# Side-chain swaps in an antibody Fv against a Corallococcus NTF2 family protein

The target was a nuclear transport factor 2 (NTF2) family protein from Corallococcus, possibly one domain of a longer chain. Its site combined aromatic and acidic side chains, many on helices, with a loop leading into a strand.

Target sequence: MNDIRLTVEAFLQWWSSPKDFPAFSTRFAPGFSYRQEPDGMSDEDAVWFHEEKVPWTGLKVVEQEIAGNTASLVLEGDDPVTLLRMRASLKLMIQGAQVVSVSERIKILD

Starting Fv: VH: EVQLQQSGAELVKPGASVKLSCTASGFDFILDRMHWVKQRPEQGLEWIGRISFNKLTAKYDPKFQGKATITADTSSNAAYLQLSSLTSEDTAVYFCARQRRLIDYWGQGTLVTVSS VL: DIVLTQSPASLAVSLGQRATISCRASESVSFLGIDKLHWYQQKPGQPPKLLIYRASILASGIPTRFSGSGSRTDFTLTINPVEADDVATYYCQQNVKSLYAFGGGTKLEIK

Predicted complex (target, then binder):
């Protein structure tokens, strides 16, 4: 059974609506890395900051590619706090049902 | 819910070392961190450092580099504070405290008394 | 390293009056619009207890006579009205980035 597609879907649910999916925190592997750019938090702090901030609205997955144990995602949405349109580029490394690493780069569109 | 139980009081001699323990329940060992805080008699709170259970890495206030060593054992749900080369300035209550987003649960404290 | 300076070091307030405690940071404790400054209450013989987080949000179970205000470098804890149960030392604490610091504390007494 291939868990990577299911794990990516679970990650997207959590990323989109973290307060509705608090159990996703158990899906980070021991020793996991999470890196937010630019000037973002890392690891545990990145997870908690993501859950602390106001989620984007109108979120769309504009690109998704799964190759081996890696998933690359591009998401776009609106930040309701700044009223800016945003893009997130995410690279996930997944082993089994757990996320081993996340690289997250945020960009303002226009 | 979260419960932090610290080891008992210590009476130690100058120059010795001591290792304090803090056992946790209700703790998420992937996303939670454990802090150690010093409070000398009639003094304020001093942050010593914290350990990440995710990577078992510790960070310290520069004042405690070389004095304090923070470790953890996820199999026993415990964090430890070792203090070396004890002097009278190390006489204090030492608290452990859980951080999820912020420090929100504290142990009862362990008194360490350094006397000759 | 961020230094937190509290004032006054101690104050005595009559029951029913307002107490105001200040915390000043040597650098901004704001990260992406979130002030990472928190207030703790420590009653004699007890461990500290979280009172207010992110400058102004009351922790669960804390009475509304406690309030916090300020941003970036200047913060205030207000107790109004002061009750006998409020005899304690109050500490501000910041966790911007990875190195933590506590203020020196403010001891509140009833006069």
């Amino acid at each position: 059974m291939n868990d990577i597609r299911l794990t990516v879907e679970a990650f997207l649910q959590w990323w989109s609506s973290p307060k509705d999916f608090p159990a996703f925190s158990t899906r980070f592997a021991p020793g996991f890395s999470y890196r937010q750019e630019p000037d973002g938090m890392s690891d545990e702090d990145a997870v908690w900051f993501h859950e602390e901030k106001v989620p984007w609205t109108g979120l769309k997955v504009v690109e998704q590619e799964i190759a081996g144990n890696t998933a690359s995602l591009v998401l776009e949405g609106d930040d309701p706090v700044t009223l800016l349109r945003m893009r997130a580029s995410l690279k996930l490394m997944i082993q089994g049902a757990q996320v081993v690493s996340v690289s997250e780069r945020i960009k303002i569109l226009d | 819910e979260v419960q932090l139980q610290q080891s008992g009081a210590e009476l130690v001699k100058p120059g010795a070392s001591v290792k304090l323990s803090c056992t946790a329940s209700g703790f998420d060992f992937i996303l939670d961190r454990m802090h150690w805080v010093k409070q000398r008699p009639e003094q304020g709170l001093e942050w010593i450092g914290r350990i990440s259970f995710n990577k078992l890495t510790a960070k310290y206030d520069p004042k405690f580099q070389g004095k304090a060593t923070i470790t953890a054992d996820t199999s026993s749900n415990a964090a430890y504070l070792q203090l070396s080369s004890l002097t009278s300035e190390d006489t204090a209550v030492y608290f452990c405290a859980r951080q999820r987003r912020l420090i929100d649960y504290w142990g009862q404290g362990t008194l360490v008394t350094v006397s000759s | 390293d961020i230094v937190l300076t509290q004032s006054p070091a101690s104050l005595a307030v009559s029951l029913g009056q307002r107490a105001t405690i200040s915390c000043r940071a040597s650098e901004s404790v704001s990260f992406l619009g979130i002030d990472k400054l928190h207030w703790y209450q420590q009653k004699p013989g007890q461990p500290p207890k979280l009172l207010i987080y992110r400058a102004s949000i009351l922790a669960s179970g804390i009475p509304t006579r406690f309030s916090g205000s300020g941003s970036r470098t200047d913060f205030t804890l207000t107790i109004n009205p002061v009750e006998a149960d409020d005899v304690a030392t109050y500490y501000c604490q910041q966790n911007v980035k990875s190195l933590y610091a506590f203020g020196g504390g403010t001891k509140l007494e009833i006069k």

Binder residues are marked VH or VL and numbered sequentially along each chain; residues without a chain label belong to the target. All structures and binding outcomes were predictions, with no affinity measurements behind them. Each variant was made from the best design so far and compared with it.

## VH K55->F

In CDR-H2, VH K55 lay against target G31, hydrogen-bonded to S33 and formed a salt bridge with D43. With phenylalanine, predicted binding was much weaker. No reliable pose emerged, but a rigid ring may have fitted this polar spot poorly.

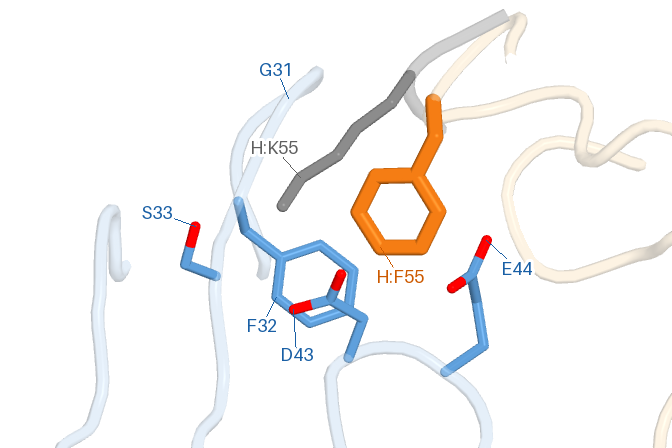
VH K55->F laid onto the earlier pose, with the old side chain gray, the new one orange and target G31, S33 and D43 blue. The close-ups each come from a single predicted structure, whose polar contacts are dashed; the discussion ignores those that don't recur across predictions.

## VH D28->N

VH D28, in CDR-H1, only grazed target S25. The swap was predicted to be beneficial and was carried forward. Asparagine just reached T26, while some contacts elsewhere disappeared, including the salt bridge from VH R101 to E51. The contacts did not explain the gain, though removing a negative charge may have suited the acidic site.

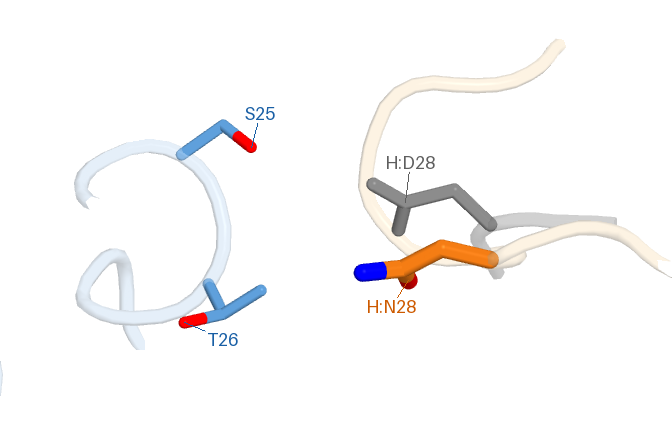
VH D28->N beside target S25 and T26.

## VH L31->Y

VH L31 of CDR-H1 nestled among target S25, F32, E44, V47 and W48, and its backbone hydrogen-bonded to W48. Tyrosine was expected to hurt. It reached F24 and F28 and bonded to the S25 backbone, but lost E44. Despite its wider reach, the larger, more polar side chain probably fitted less comfortably.

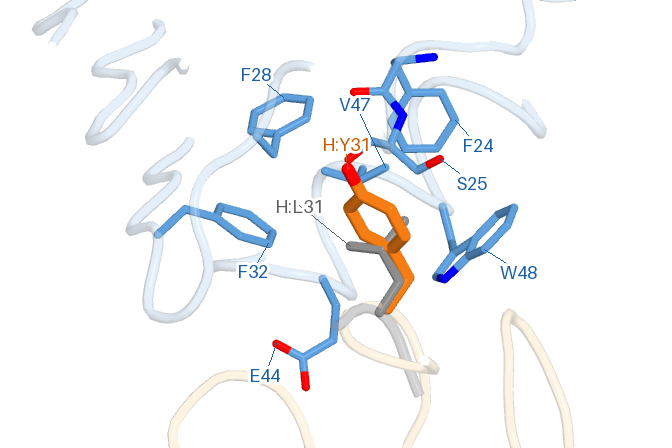
VH L31->Y among target F24, S25, F28, F32 and W48.

## VH R101->K

In CDR-H3, VH R101 rested on target W48 and E52. Lysine was predicted to be neutral and was not adopted. It kept the W48 contact, suggesting that another long, positive side chain could serve here.

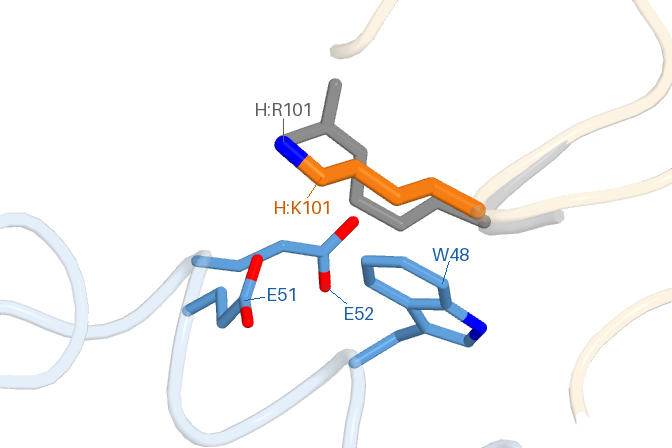
VH R101->K near target W48, E51 and E52.

## VH L31->P

This variant replaced the leucine lying between target F32, V47 and W48 with proline. Predicted binding was weaker. Proline only skimmed E44 and W48 and, having no backbone NH, could not donate a hydrogen bond. Taken with tyrosine, it suggested that this position needed a close match in shape.

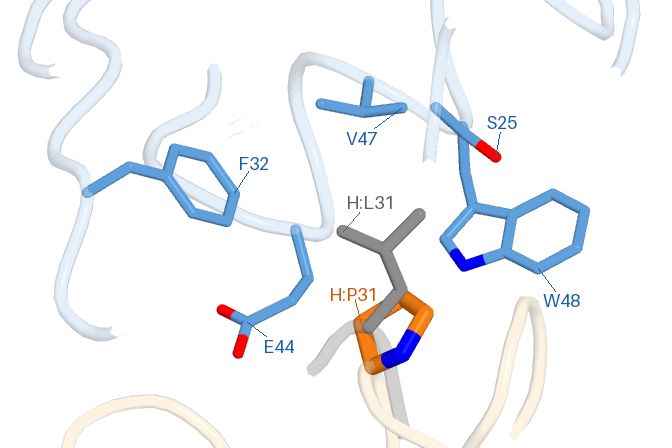
VH L31->P with target F32, E44, V47 and W48.

## VH I30->P

The neighboring VH I30 leaned on target P30 and F32. Proline left predicted binding about the same, and isoleucine stayed. The ring touched the same target residues, so modest nonpolar contact apparently sufficed.

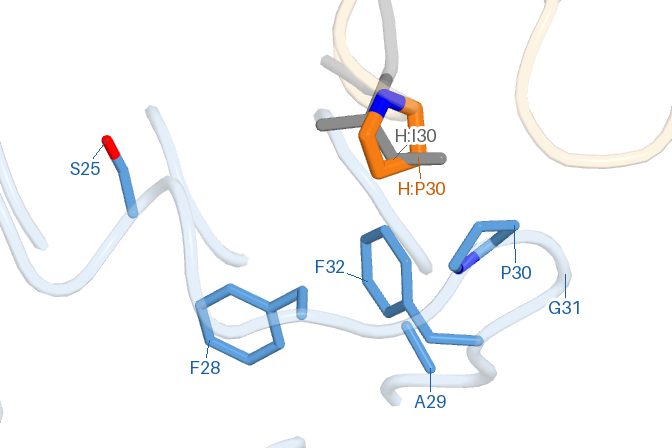
VH I30->P against target P30 and F32.

## VH N54->H

VH N54 of CDR-H2 sat against target G31 and F32. Its side chain hydrogen-bonded to their backbones, and its own backbone paired with that of G31. Histidine was predicted to be deleterious. It bonded to E44 and the G31 backbone, but the backbone pairing and the F32 bond were lost, and VH L31 parted from S25, F32 and E44. The ring probably disturbed the seating of both binder loops.

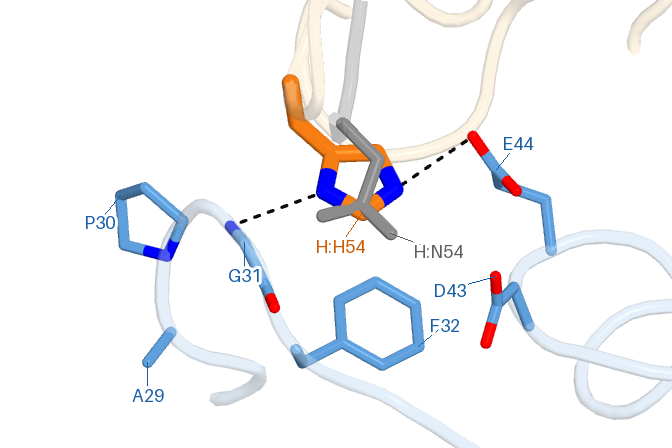
VH N54->H near target G31, F32 and E44.

## VH N54->L

Leucine was tried in place of the same asparagine, whose amide held the backbone of target G31 and F32. The swap was expected to hurt badly, and the complex could not be modelled with confidence. Leucine is close to asparagine in size, so the likely cause was a side chain unable to form hydrogen bonds.

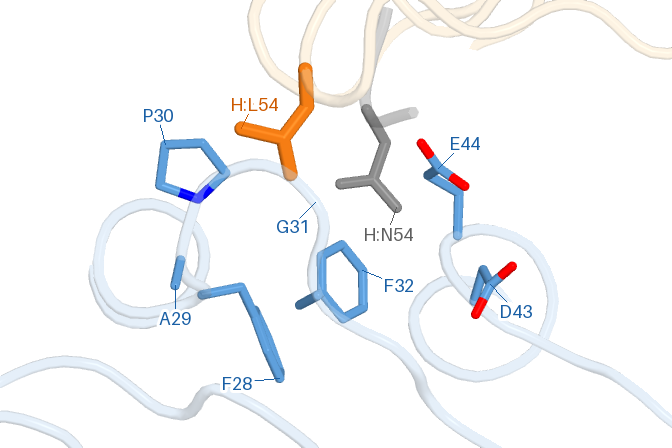
VH N54->L beside target P30, G31 and F32.

## VL V96->L

VL V96, in CDR-L3, had no consistent contact with the target. Lengthening it to leucine weakened predicted binding. The new side chain reached M41 and contacts appeared elsewhere, while VH L31 lost S25. The extra bulk may have shifted the Fv, but the contacts gave no clear explanation.

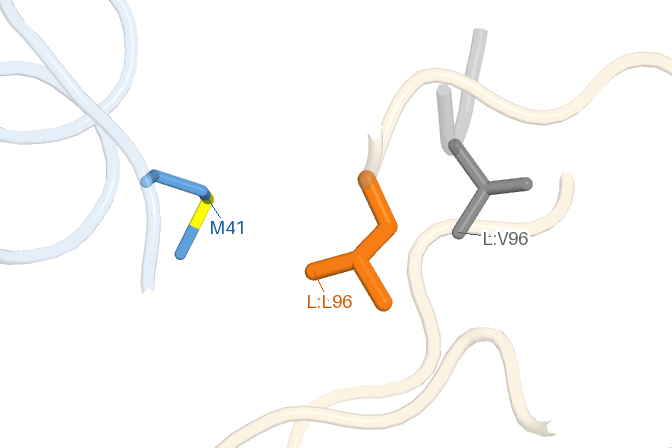
VL V96->L next to target M41.

## VH R101->D + VL K36->A

VH R101 lay on target W48 and E52, whereas VL K36 of CDR-L1 only brushed M41 and E52. The pair of swaps was predicted to be strongly deleterious, and no dependable pose was found. Repulsion between the aspartate and target E51 and E52 was a plausible cause, although neither swap was tested alone.

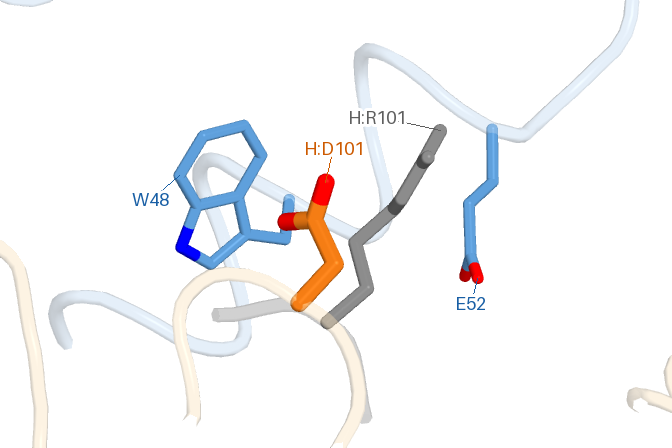
VH R101->D laid onto the earlier pose, near target W48 and E52.

## VH K55->N

Here asparagine replaced the lysine that engaged target G31, S33 and D43. The change was predicted to be neutral, and lysine was retained. Asparagine scarcely reached D43, but VH R33 and VH Q99 gained packing against W48 as VH L31 lost it, and VH R101 bridged to E51. The lysine's salt bridge thus seemed dispensable, perhaps because other contacts compensated.

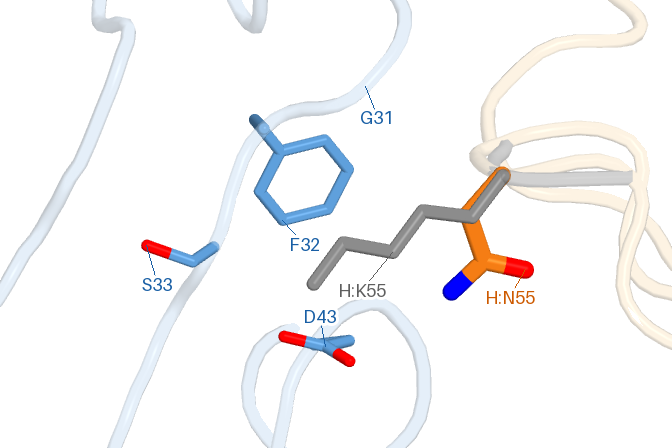
VH K55->N with target G31, S33 and D43.

## VH N54->V

VH N54, still bonded to the target loop at G31 and F32, was changed to valine. Predicted binding was far weaker, with no trustworthy pose to inspect. Like leucine, valine presumably left the loop's backbone groups without a polar partner.

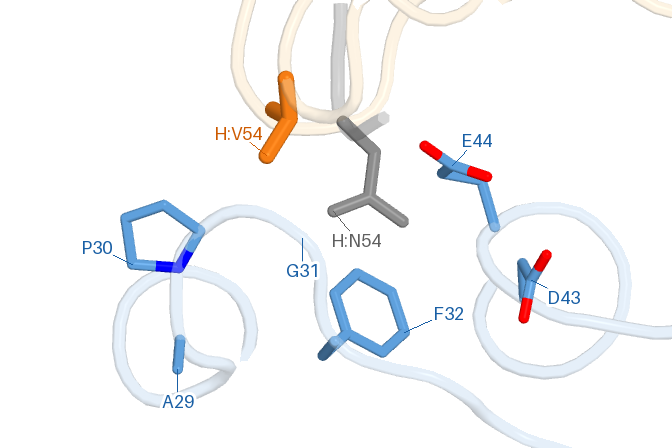
VH N54->V near target G31 and F32.

## VL K36->E + VL I57->F

VL K36 lightly touched target M41 and E52, and VL I57 of CDR-L2 made no lasting contact. Together the swaps were expected to help, and both joined the best design so far. Neither new residue steadily touched the target. Instead, VH R33 and VH Q99 packed against W48 in place of VH L31 and VH R100, VH R100 formed a salt bridge with E51, and VH I30 lost F32. The benefit was probably indirect and could not be assigned to either swap.

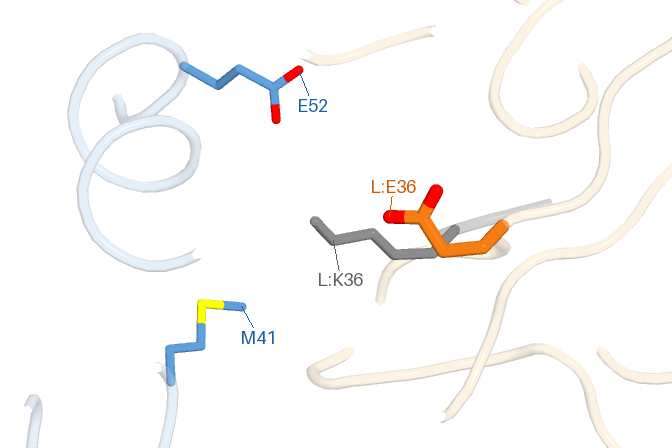
VL K36->E with target M41 and E52.

## VH N54->S

In the updated design, VH N54 made the same bonds to target G31 and F32. Serine was predicted to be highly deleterious. It kept the backbone pairing with G31 and bonded to E44, but lost the side-chain bonds to the loop backbone. Polarity alone seemed insufficient without the reach and geometry of the amide.

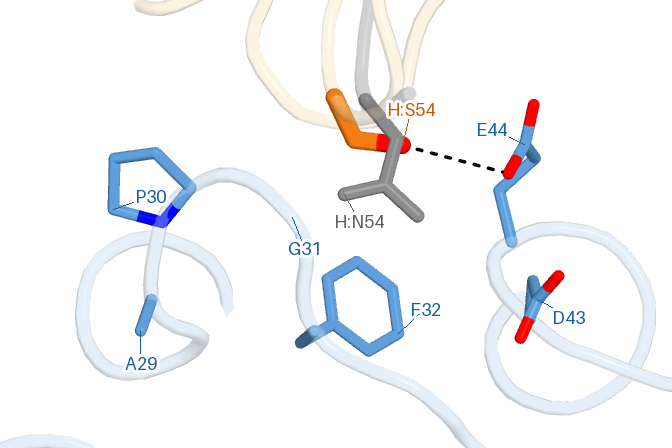
VH N54->S beside target G31, F32 and E44.

## VH D32->S

VH D32, in CDR-H1, made only glancing contact with target W48. With serine, predicted binding was stronger, and the swap was kept. Serine touched W48 just as lightly, while VH I30 regained F32 and VH R100 exchanged a backbone hydrogen bond to W48 for packing against it. As at VH position 28, shedding a carboxylate near an acidic surface may have helped.

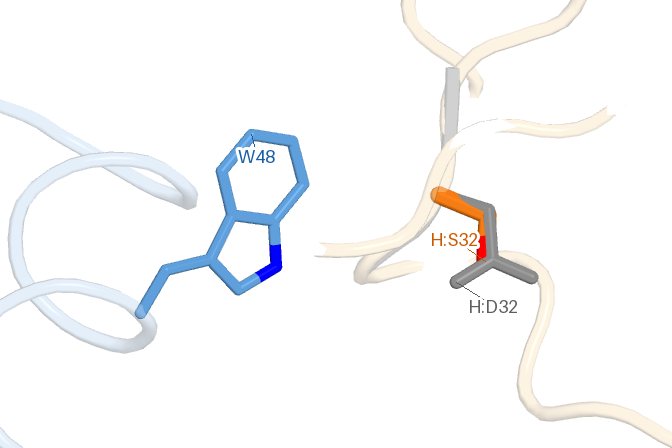
VH D32->S next to target W48.

## VL S30->T

VL S30 of CDR-L1 had no regular partner on the target. Threonine was expected to make little difference and was not kept. It found no partner either, so its added methyl group probably lay outside the interface.

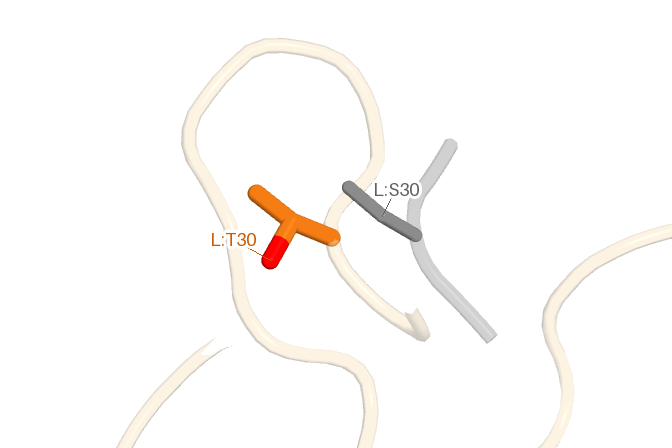
VL S30->T, with no target residue close enough to draw.

## VH K55->Y

Tyrosine replaced VH K55, which still contacted target G31, S33 and D43. Predicted binding fell sharply, and no convincing pose was obtained. Since asparagine was tolerated and phenylalanine was not, aromatic bulk was a likelier cause than loss of charge.

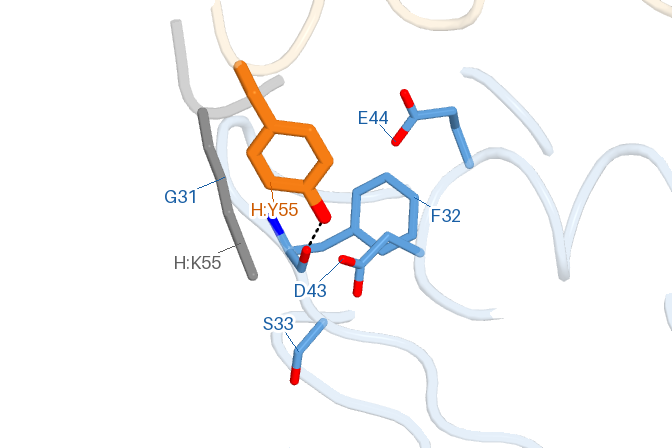
VH K55->Y laid onto the earlier pose, near target G31, S33 and D43.

## VH D28->N + VH D32->S + VL K36->E + VL I57->F

The best design overall carried these four swaps. Its predicted binding was much stronger than that of the starting Fv, and its interface was modelled with confidence.

Final Fv: VH: EVQLQQSGAELVKPGASVKLSCTASGFNFILSRMHWVKQRPEQGLEWIGRISFNKLTAKYDPKFQGKATITADTSSNAAYLQLSSLTSEDTAVYFCARQRRLIDYWGQGTLVTVSS VL: DIVLTQSPASLAVSLGQRATISCRASESVSFLGIDELHWYQQKPGQPPKLLIYRASFLASGIPTRFSGSGSRTDFTLTINPVEADDVATYYCQQNVKSLYAFGGGTKLEIK

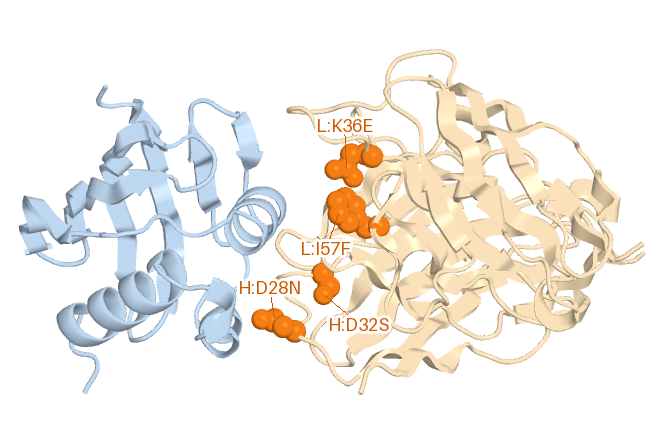
The whole final complex, with the target pale blue, the binder pale orange and side chains that differ from the start as orange spheres.

## What the target wanted from a binder

The predictions favored a precise fit to the target loop around G31 and F32. Asparagine at VH 54 bonded to its backbone, and every replacement tried was worse. Leucine at VH 31 suited the adjoining hydrophobic patch better than tyrosine or proline, whereas VH 30 accepted isoleucine or proline. VH 55 tolerated polar lysine or asparagine.

Along the acidic helix, the favored design placed long, positive side chains around W48. VH R33 paired with E44 and D45, VH R100 with E51, and VH R101 and VL R54 with E52, while VL F31 and VL L32 covered M41 and F49. Of these binder positions only VH 101 was varied, and lysine did about as well there.

The predictions also favored neutral polar residues over aspartate at VH 28 and VH 32, though the retained VL E36 showed that acids were not excluded everywhere. They argued against replacing VH N54, putting aromatic rings at VH 55, enlarging VH L31 or VL V96 to gain contacts and, less certainly, placing an acid at VH 101.